Scientist: The target is adenine DNA glycosylase from bacteria.

Target sequence: MSSLIFAILAERLVDWHTRHQRNLPWRDAPAGRRDPYRVWISEIMLQQTRVETVVDYFERWMARFPTVDALAAADLQDVLKQWEGLGYYARARNLHKAAQRIVGEHGGQVPDSRAAILALPGIGAYTAGAILSLAYARPRPLHRRRHCQPQHGPARANS

Starting binder sequence: MIFEIRPFRLEVAFTPININDSIAAVSLFDRKTGELKLQEFLQIETKKSDEFTNFAVEQVRELAQ

Modelled complex:
């Protein structure tokens, strides 16, 4: 059985994935070139909230807090009001605190180092990896989202 | 889930990463030798898991002919 069959299957699986991706408002550019603020906010919302609900909340959030600077400058009560309905309000408090740290410690730019991102309130390994890969084009150490795994497929050295 | 599609065994497994998405691991083995022939990891919406699995099964069936 030729290795061409397995390459064709891999291509068809990746093609299915590409055709079934939704056009979501936080997908504003190709992966690796997205706005890190948009990636960050959307990933935090998506942790506990279905994507269908997140879309409207995300758009209103960006209209009210279009930048990290705007979020950092906002009163906490305004942040919590904009979060109202999403639940798990620790997330909103952590977004506000993290925005203030980004402004105060990182010149208003979401940092591009894993250590600096992980030090921010409410950001764990998955969210840090998403920011680094989708905004800053850095490879994820564990789970690659799209087609990175075909480079490690069975056609490599050990078959 | 495990599918016997001669001459292959197809395994499709899902690991949730949030309430919306999962990582699909697609593994295709030679049925007699157990050799891994292909492995893909793709992030998909969890609610599309059955649709993706059915697509993967149909592709393996088509290519096995």
């Amino acid at each position: 059985m030729s290795s061409l069959i397995f390459a064709i299957l891999a291509e068809r699986l990746v093609d299915w994935h590409t055709r079934h991706q939704r056009n979501l408002p936080w997908r504003d550019a190709p992966a690796g070139r997205r706005d890190p603020y948009r990636v960050w906010i959307s990933e935090i919302m998506l942790q506990q909230t279905r994507v269908e609900t997140v879309v409207d909340y995300f758009e209103r959030w960006m209209a009210r807090f279009p930048t990290v600077d705007a979020l950092a400058a906002a009163d906490l009560q305004d942040v919590l009001k904009q979060w109202e309905g999403l639940g798990y309000y620790a997330r909103a408090r952590n977004l506000h605190k993290a925005a203030q740290r980004i402004v105060g410690e990182h010149g208003g730019q979401v940092p591009d180092s894993r250590a600096a991102i992980l030090a921010l309130p409410g950001i764990g390994a998955y969210t840090a990896g998403a920011i680094l890969s989708l905004a800053y084009a850095r490879p994820r150490p564990l789970h690659r989202r799209r087609h990175c795994q075909p480079q490690h497929g069975p056609a490599r050295a050990n078959s | 889930m495990i599918f016997e599609i001669r001459p292959f065994r197809l395994e499709v497994a899902f690991t949730p990463i949030n309430i919306n998405d999962s990582i699909a691991a697609v593994s295709l083995f030679d049925r007699k030798t157990g050799e891994l022939k292909l492995q893909e990891f793709l992030q998909i919406e969890t609610k599309k898991s059955d649709e993706f699995t059915n697509f993967a099964v149909e592709q393996v069936r088509e290519l096995a002919q």

Colleague: All structures and outcomes here are computed predictions, with nothing measured in an assay.

Scientist: Would the binder replacement Gln39→Tyr count as affinity-maturing?

Colleague: No, predicted affinity stays flat, so the starting design remains our template, the best so far. Gln39, on the binder's fourth strand, has no steady target contact. Tyrosine only grazes the target's His147, and the binder shifts position without benefit.

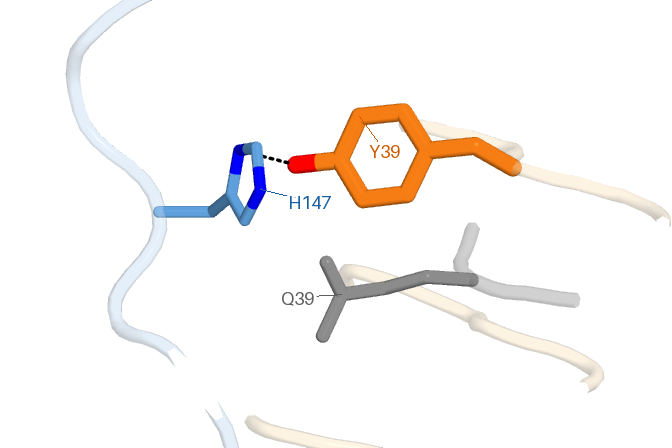
Gln39→Tyr near target His147, with the old side chain gray, the new one orange and target residues blue. Throughout, dashed lines are the polar contacts of just the one model drawn; some don't hold up in repeat predictions, and the text doesn't count them.

Scientist: If a candidate with Phe8→Tyr and Glu40→Asn were built, would it beat the template?

Colleague: Probably not; they're predicted to be even, and the template stays. On the binder's second strand, Tyr8 keeps phenylalanine's contact with target Phe6 but loses Met1. On the fourth, Glu40 rests against target Ala10 and Leu13, whereas the shorter asparagine only brushes those and Val14.

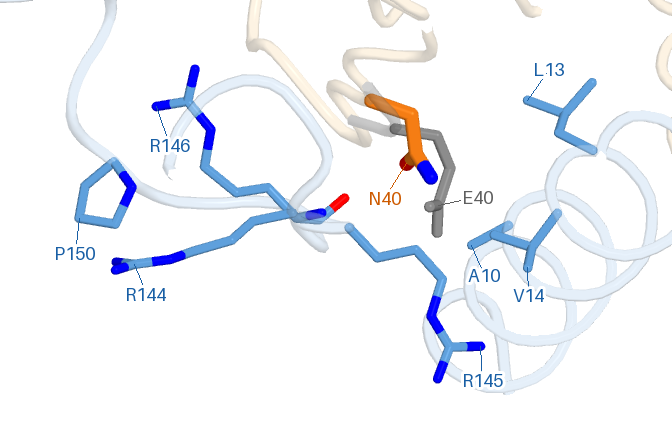
Glu40→Asn with target Ala10, Leu13 and Val14.

Scientist: Might Phe41→Leu with Gln43→Met bind more poorly?

Colleague: No, predicted binding is similar, and neither is kept. Both lie on the binder's fourth strand. Phe41 has no consistent partner, and leucine merely skims target His143, Arg145 and Gln151. Residue 43 hydrogen-bonds to target His17 through its backbone, which methionine does just as glutamine did.

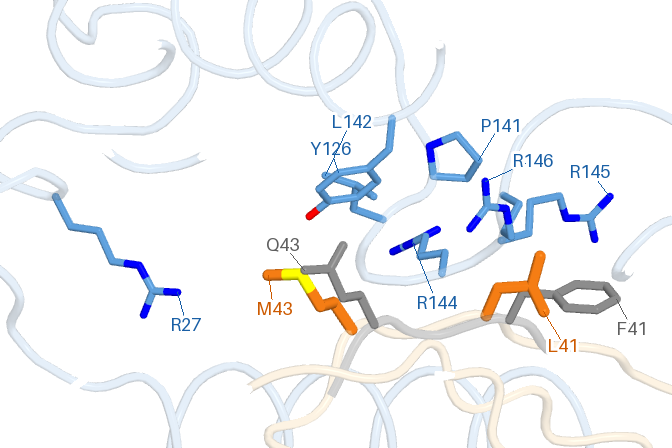
Phe41→Leu and Gln43→Met with target residues including Tyr126, Leu142 and Arg145.

Scientist: Consider Phe8→His. Does it raise, lower or preserve binding?

Colleague: It preserves predicted binding, so the template is unchanged. Like tyrosine, histidine keeps a ring against target Phe6 and gives up Met1, suggesting that the Met1 contact contributes little.

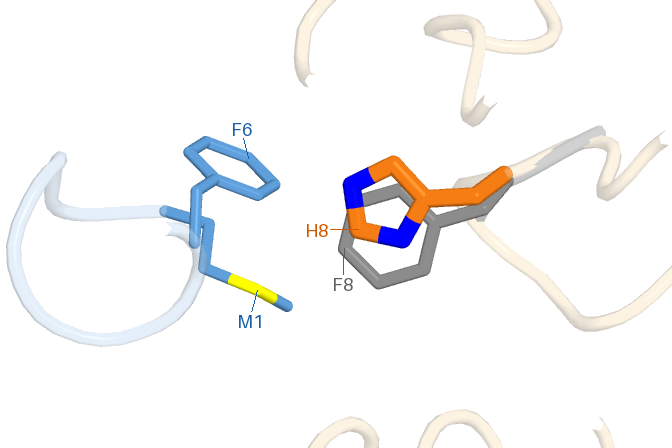
Phe8→His beside target Met1 and Phe6.

Scientist: Could Gln59→Tyr, in the binder's helix, weaken the interaction?

Colleague: Yes, it's predicted to weaken it greatly, so Gln59 stays. Glutamine hydrogen-bonds to target Arg12. With tyrosine the binder can't be placed reliably, leaving no new contacts to interpret. The large ring may fit poorly beside the target's helix, but that's an inference.

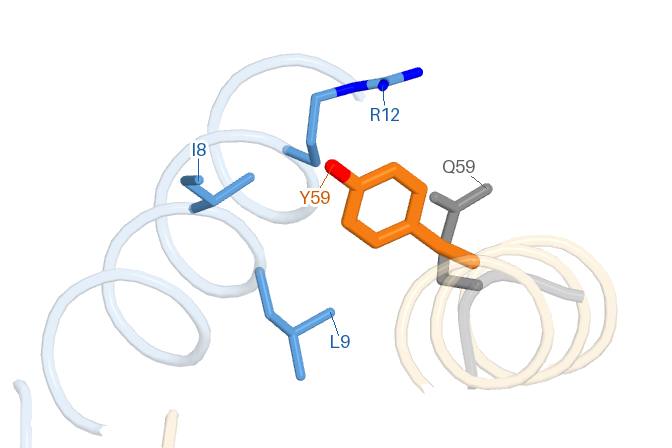
Gln59→Tyr near target Ile8, Leu9 and Arg12.

Scientist: Would Ile17→Val together with Glu40→Ile mature affinity?

Colleague: Yes, predicted affinity improves, and this candidate becomes the template. Val17, on the binder's second strand, retains isoleucine's contact with target Tyr126. Ile40 touches target Ala10, Leu13 and Val14 only lightly, and binder Leu38 loses target Phe6, so the contacts don't explain the gain. Removing a charge beside a hydrophobic patch may help, but we can't credit either replacement alone.

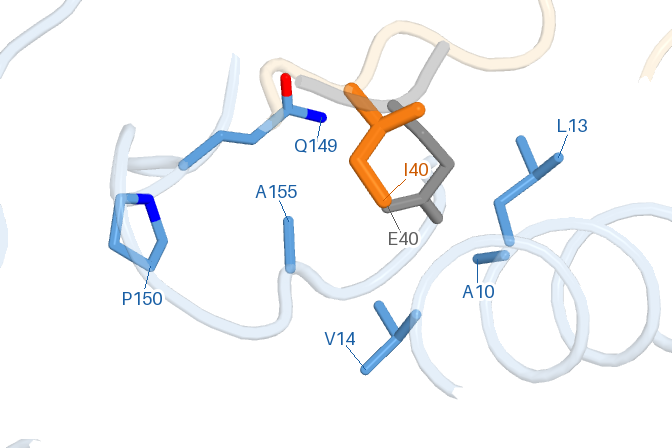
Glu40→Ile facing target Ala10, Leu13 and Val14.

Scientist: Suppose Asn20→Glu were built, changing a binder loop. Would it outdo the new template?

Colleague: Probably not; it's predicted to fall short, and we keep Asn20. Asparagine hydrogen-bonds to the backbone of target Leu46, Thr49 and Val51 and lies against Arg50 and Val51. Glutamate gains a salt bridge with target Arg22, but holds on to only Val51 and approaches the negatively charged Glu52. Binder Asn18 and Ile19 also lose target Gln47 and Arg50, respectively. An amide both donates and accepts hydrogen bonds, while a carboxylate only accepts, which may explain the loss.

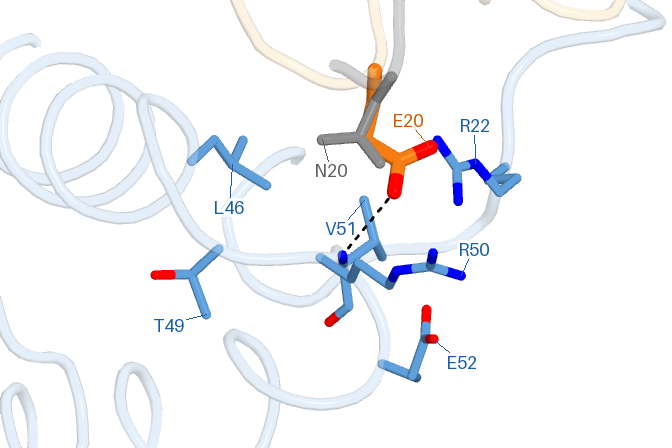
Asn20→Glu among target Arg22, Leu46, Thr49, Arg50, Val51 and Glu52.

Scientist: Should we expect poorer binding from Gln39→Thr?

Colleague: No, binding is expected to be similar, and the template stands. Gln39 now brushes target Arg146 and Gln149, while threonine brushes Arg144. With tyrosine also neutral, this position looks peripheral.

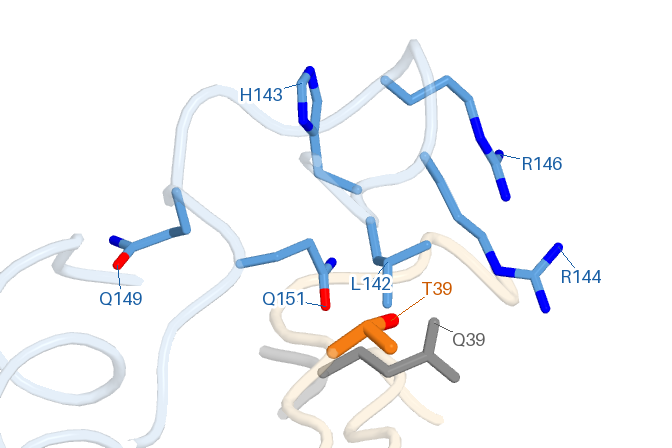
Gln39→Thr near target Arg144, Arg146 and Gln149.

Scientist: Take Gln59→His. Does binding rise, fall or hold?

Colleague: It holds in the prediction, so Gln59 remains. Histidine both hydrogen-bonds to target Arg12 and rests against it, as glutamine does. A compact polar ring is evidently tolerated where the larger tyrosine fared badly.

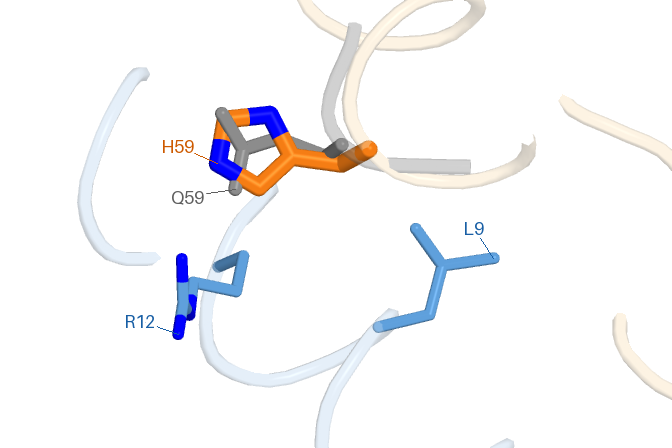
Gln59→His beside target Leu9 and Arg12.

Scientist: Could Leu63→Ile, near the end of the binder's helix, loosen the interaction?

Colleague: Unlikely; it's predicted to stay similar, and we retain leucine. Leu63 sits against target Ile5, Ile8 and Leu9. Isoleucine trades Ile8 for Phe6, so an equally sized hydrophobic side chain still covers the same nonpolar patch.

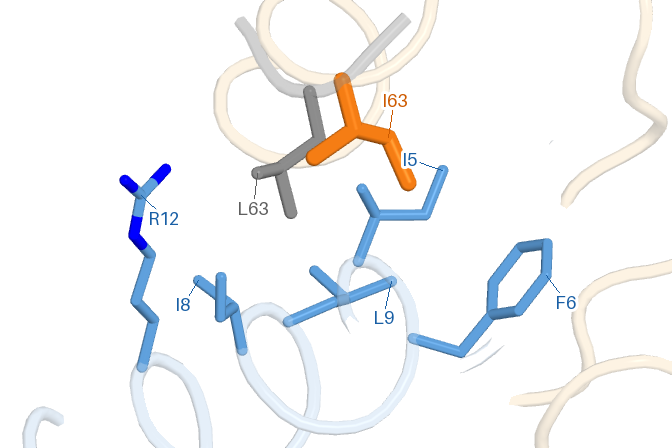
Leu63→Ile against target Ile5, Phe6, Ile8 and Leu9.

Scientist: Would Ile19→Pro plus Lys37→Tyr be an affinity-maturing change?

Colleague: No, it erodes predicted affinity, and both are dropped. In the binder's loop, Ile19 contacts target Gln48, Thr49 and Arg50; proline swaps Arg50 for Gln47. On the fourth strand, Tyr37 adds target Met1 to lysine's contact with Phe6. The binder shifts, and its Lys48 meets target Trp16. Proline's rigidity might disturb the loop carrying Asn20, though the replacements can't be judged separately.

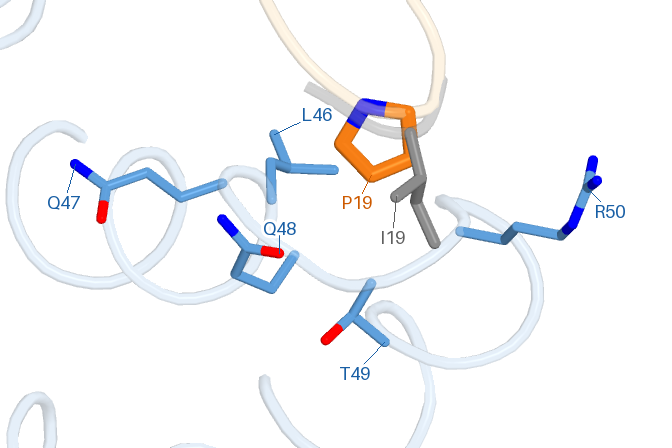
Ile19→Pro beside target Gln47, Gln48, Thr49 and Arg50.

Scientist: Assuming Phe41→Gly were built, would it bind better than the template?

Colleague: Most likely, yes; it's predicted to, and becomes the template. By now Phe41 leans on target Leu142, His143 and Gln149, whereas glycine only skims Leu142 and Arg156. But its binder neighbours gain target partners: Gln39 meets Arg145, Leu42 meets Ala155 and Gln43 meets Asn158. Removing the side chain plausibly lets the target's C-terminal stretch settle along the strand, which the earlier leucine may have been too bulky to allow.

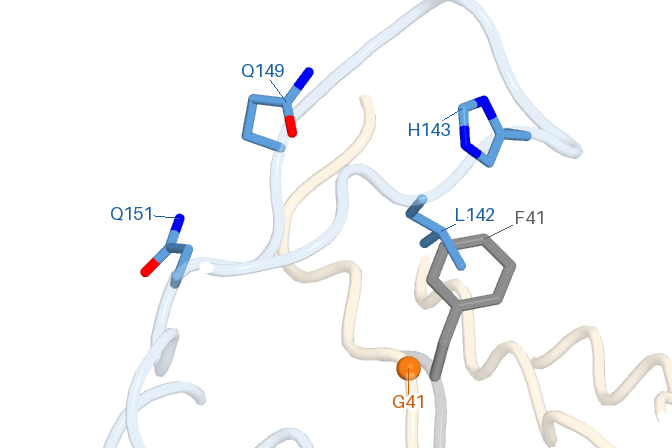
Phe41→Gly near target Leu142, His143, Gln149 and Gln151.

Scientist: Might Glu51→Ser, in the binder's helix, bind less well?

Colleague: No, modelled binding is about the same, and the template doesn't change. Glu51 lies against target Trp16 and hydrogen-bonds to His20; serine just grazes Trp16. Binder Gln39 and Gln43 also lose target Arg145 and Asn158. Binder Lys48 gains a hydrogen bond to the backbone of target His20, which may compensate.

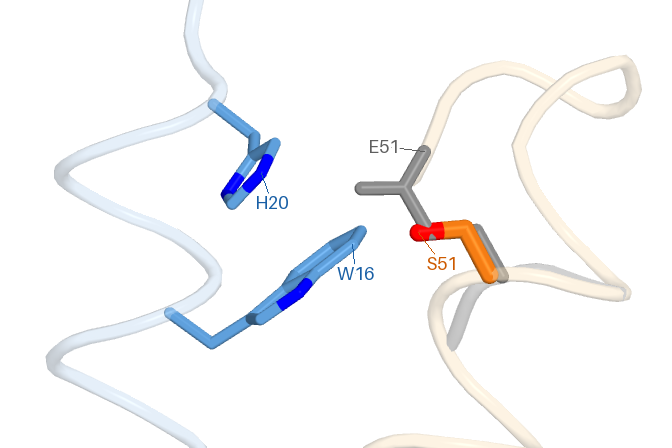
Glu51→Ser beside target Trp16 and His20.

Scientist: Consider Gln43→Val. Does it raise binding, lower it or leave it alone?

Colleague: It raises predicted binding, and Val43 joins the template. Glutamine hydrogen-bonds to target Tyr126 and Ser159 and touches Asn158. Valine gives those up for simple packing against Ser159, keeping the backbone bond to target His17. Binder Gln39 and Leu42 lose target Arg145 and Ala155 too, so contacts alone don't account for the gain. Valine branches close to the backbone and favors strands, so it may steady this segment.

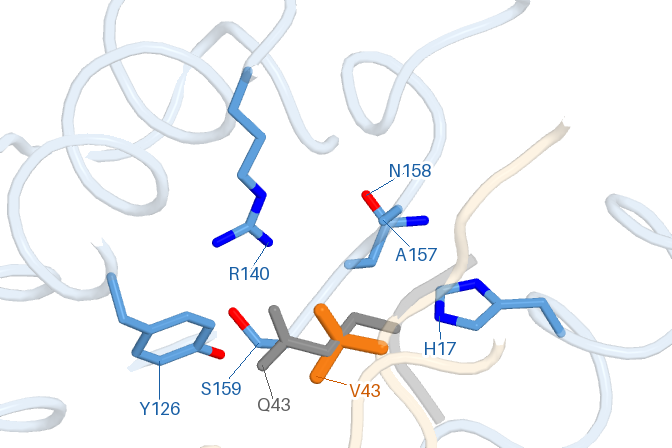
Gln43→Val among target His17, Tyr126, Asn158 and Ser159.

Scientist: Could Val17→Leu with Val43→Met weaken the interaction?

Colleague: Yes, a large loss is predicted, so both valines stay. Leu17 still touches target Tyr126. Met43 keeps the backbone bond to target His17 but moves from Ser159 to Tyr126. Binder Ile44 gains target Trp16, while binder Gln39 loses target Leu142. Both longer side chains may crowd Tyr126, and both favor strands less than valine. Methionine was tolerated in an earlier setting, so we can't blame it alone.

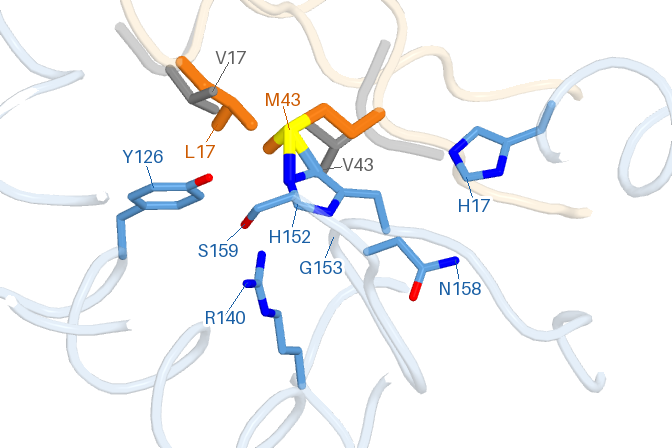
Val17→Leu and Val43→Met with target His17, Tyr126 and Ser159.

Scientist: Would you call Leu42→Phe with Gln59→Glu affinity-maturing?

Colleague: Yes, it matures predicted affinity, and both enter the template. On the binder's fourth strand, Leu42 touches target Leu13 and His17; the broader phenylalanine also reaches Val14 and Asn158. Glu59 turns the hydrogen bond with target Arg12 into a salt bridge. Binder Gly41 also gains a backbone-to-backbone hydrogen bond with target Arg156. Fuller packing and charge pairing could each help, but their shares are unknown.

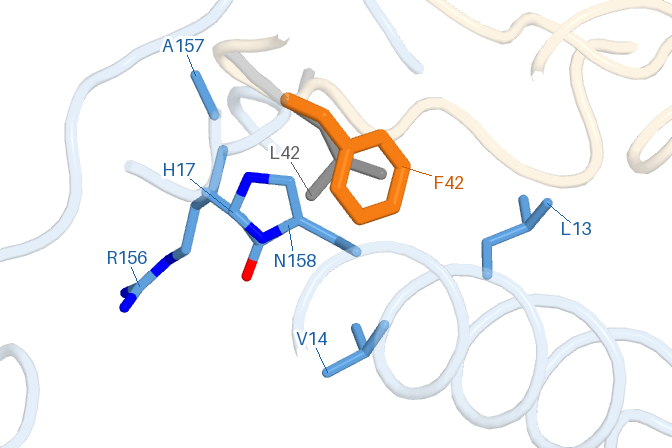
Leu42→Phe among target Leu13, Val14, His17 and Asn158.

Scientist: If Phe42→Ala and Leu63→Trp were built together, would that candidate beat the template?

Colleague: Probably not; it's predicted to fall far short and is set aside. Alanine keeps only target His17, losing Leu13, Val14 and Asn158. Trp63 is bulkier than leucine yet meets the same target Ile5, Ile8 and Leu9. Binder Ile40 and Glu59 pick up target Leu13 and Leu9, respectively, but binder Val60 loses Leu9 and Glu62 loses its salt bridge with target Arg12. An emptied site at 42, a displaced helix, or both could be responsible.

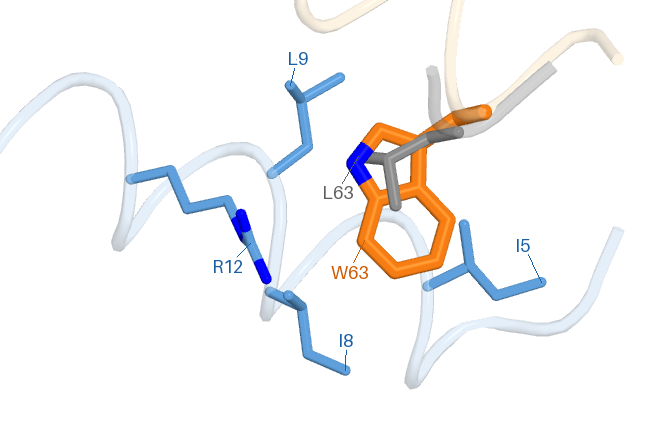
Leu63→Trp against target Ile5, Ile8, Leu9 and Arg12.

Scientist: Might Phe42→Arg with Glu59→Asp bind more poorly?

Colleague: Yes, much poorer binding is expected, and the template stays. No dependable binding arrangement emerges, so any explanation is tentative. Arginine would bring charge to phenylalanine's spot beside target Leu13 and Val14, and aspartate might be too short for glutamate's salt bridge with target Arg12.

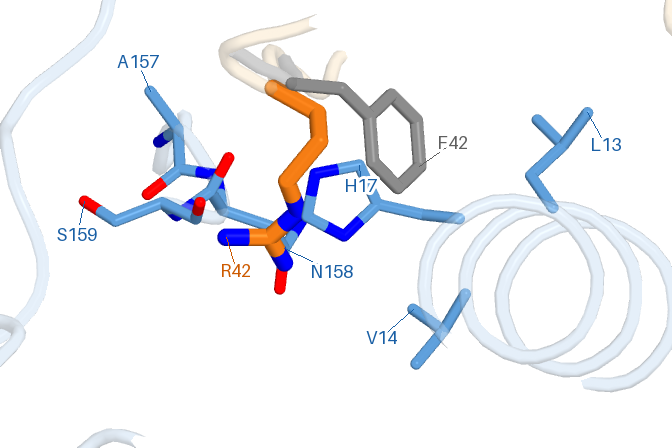
Phe42→Arg, overlaid on the earlier design's pose, near target Leu13, Val14, His17 and Asn158.

Scientist: And Val43→Glu: does it raise, lower or preserve binding?

Colleague: It lowers predicted binding sharply, so Val43 is retained. In this template, valine touches target Ser159 and its backbone pairs with that of target Asn158. Glutamate keeps the bond to target His17, hydrogen-bonds to Tyr126 and touches Arg156, but loses Ser159 and Asn158. It also comes close to the target's own Glu43, and binder Gly41 loses its backbone bond with target Arg156. Charge repulsion and disrupted strand pairing probably outweigh the new contacts.

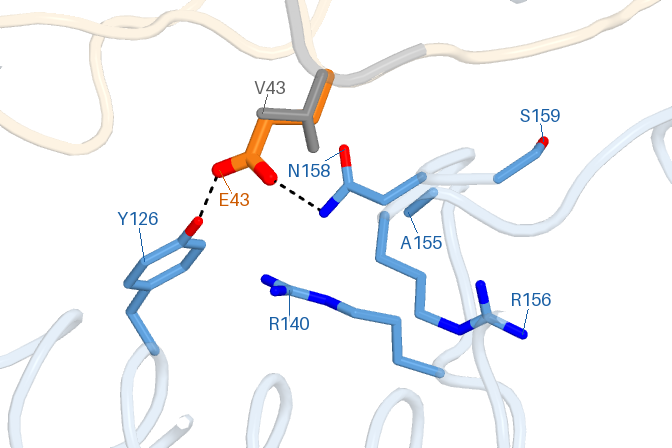
Val43→Glu near target Tyr126, Arg156, Asn158 and Ser159.

Scientist: Which design comes out best overall?

Colleague: The template carrying Ile17→Val, Glu40→Ile, Phe41→Gly, Leu42→Phe, Gln43→Val and Gln59→Glu. It's predicted to bind far better than the start, with a confidently modelled interface.

Final binder sequence: MIFEIRPFRLEVAFTPVNINDSIAAVSLFDRKTGELKLQIGFVIETKKSDEFTNFAVEEVRELAQ

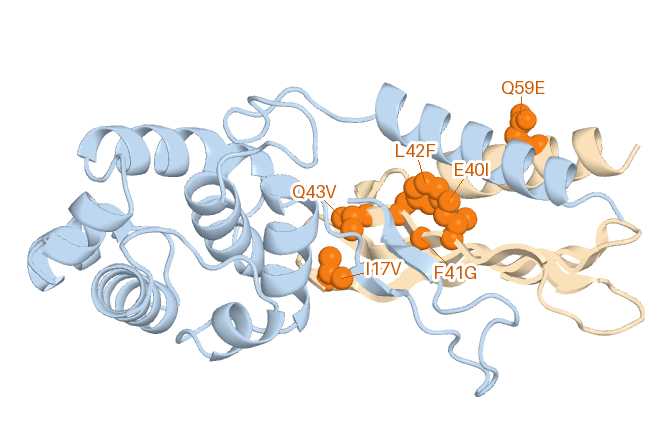
The whole final complex, with the target pale blue, the binder pale orange and side chains that differ from the start as orange spheres.

Scientist: What does this target want from a binder?

Colleague: The predictions favor hydrophobic cover along the target's first helix. Binder Phe8, Leu28 and Lys37 meet target Phe6; binder Leu38, Ile40, Val60 and Leu63 cover the patch from target Ile5 to Ala10; and binder Phe52 and Phe55 rest on target Leu13 and Trp16. Binder Glu59 and Glu62 complement target Arg12, though glutamine or histidine also serves at 59.

On the binder's fourth strand, they favor glycine at 41, a large hydrophobic side chain at 42 and compact valine at 43. In the final model, the backbone there pairs with target Arg156 and Asn158, while Phe42 reaches target Leu13, Val14 and His17. Elsewhere, binder Val17 meets target Tyr126, and binder Asn20 supplies an amide for the target's backbone at Leu46, Thr49 and Val51. Binder positions 8, 39 and 51 tolerate the changes tried.

The predictions argue against glutamate at binder 20 or 43 and tyrosine at 59. They also disfavor Pro19 with Tyr37, Leu17 with Met43, Ala42 with Trp63, and Arg42 with Asp59, though only as pairs. Here, extra side-chain contacts seem less valuable than keeping the backbone hydrogen bonds intact.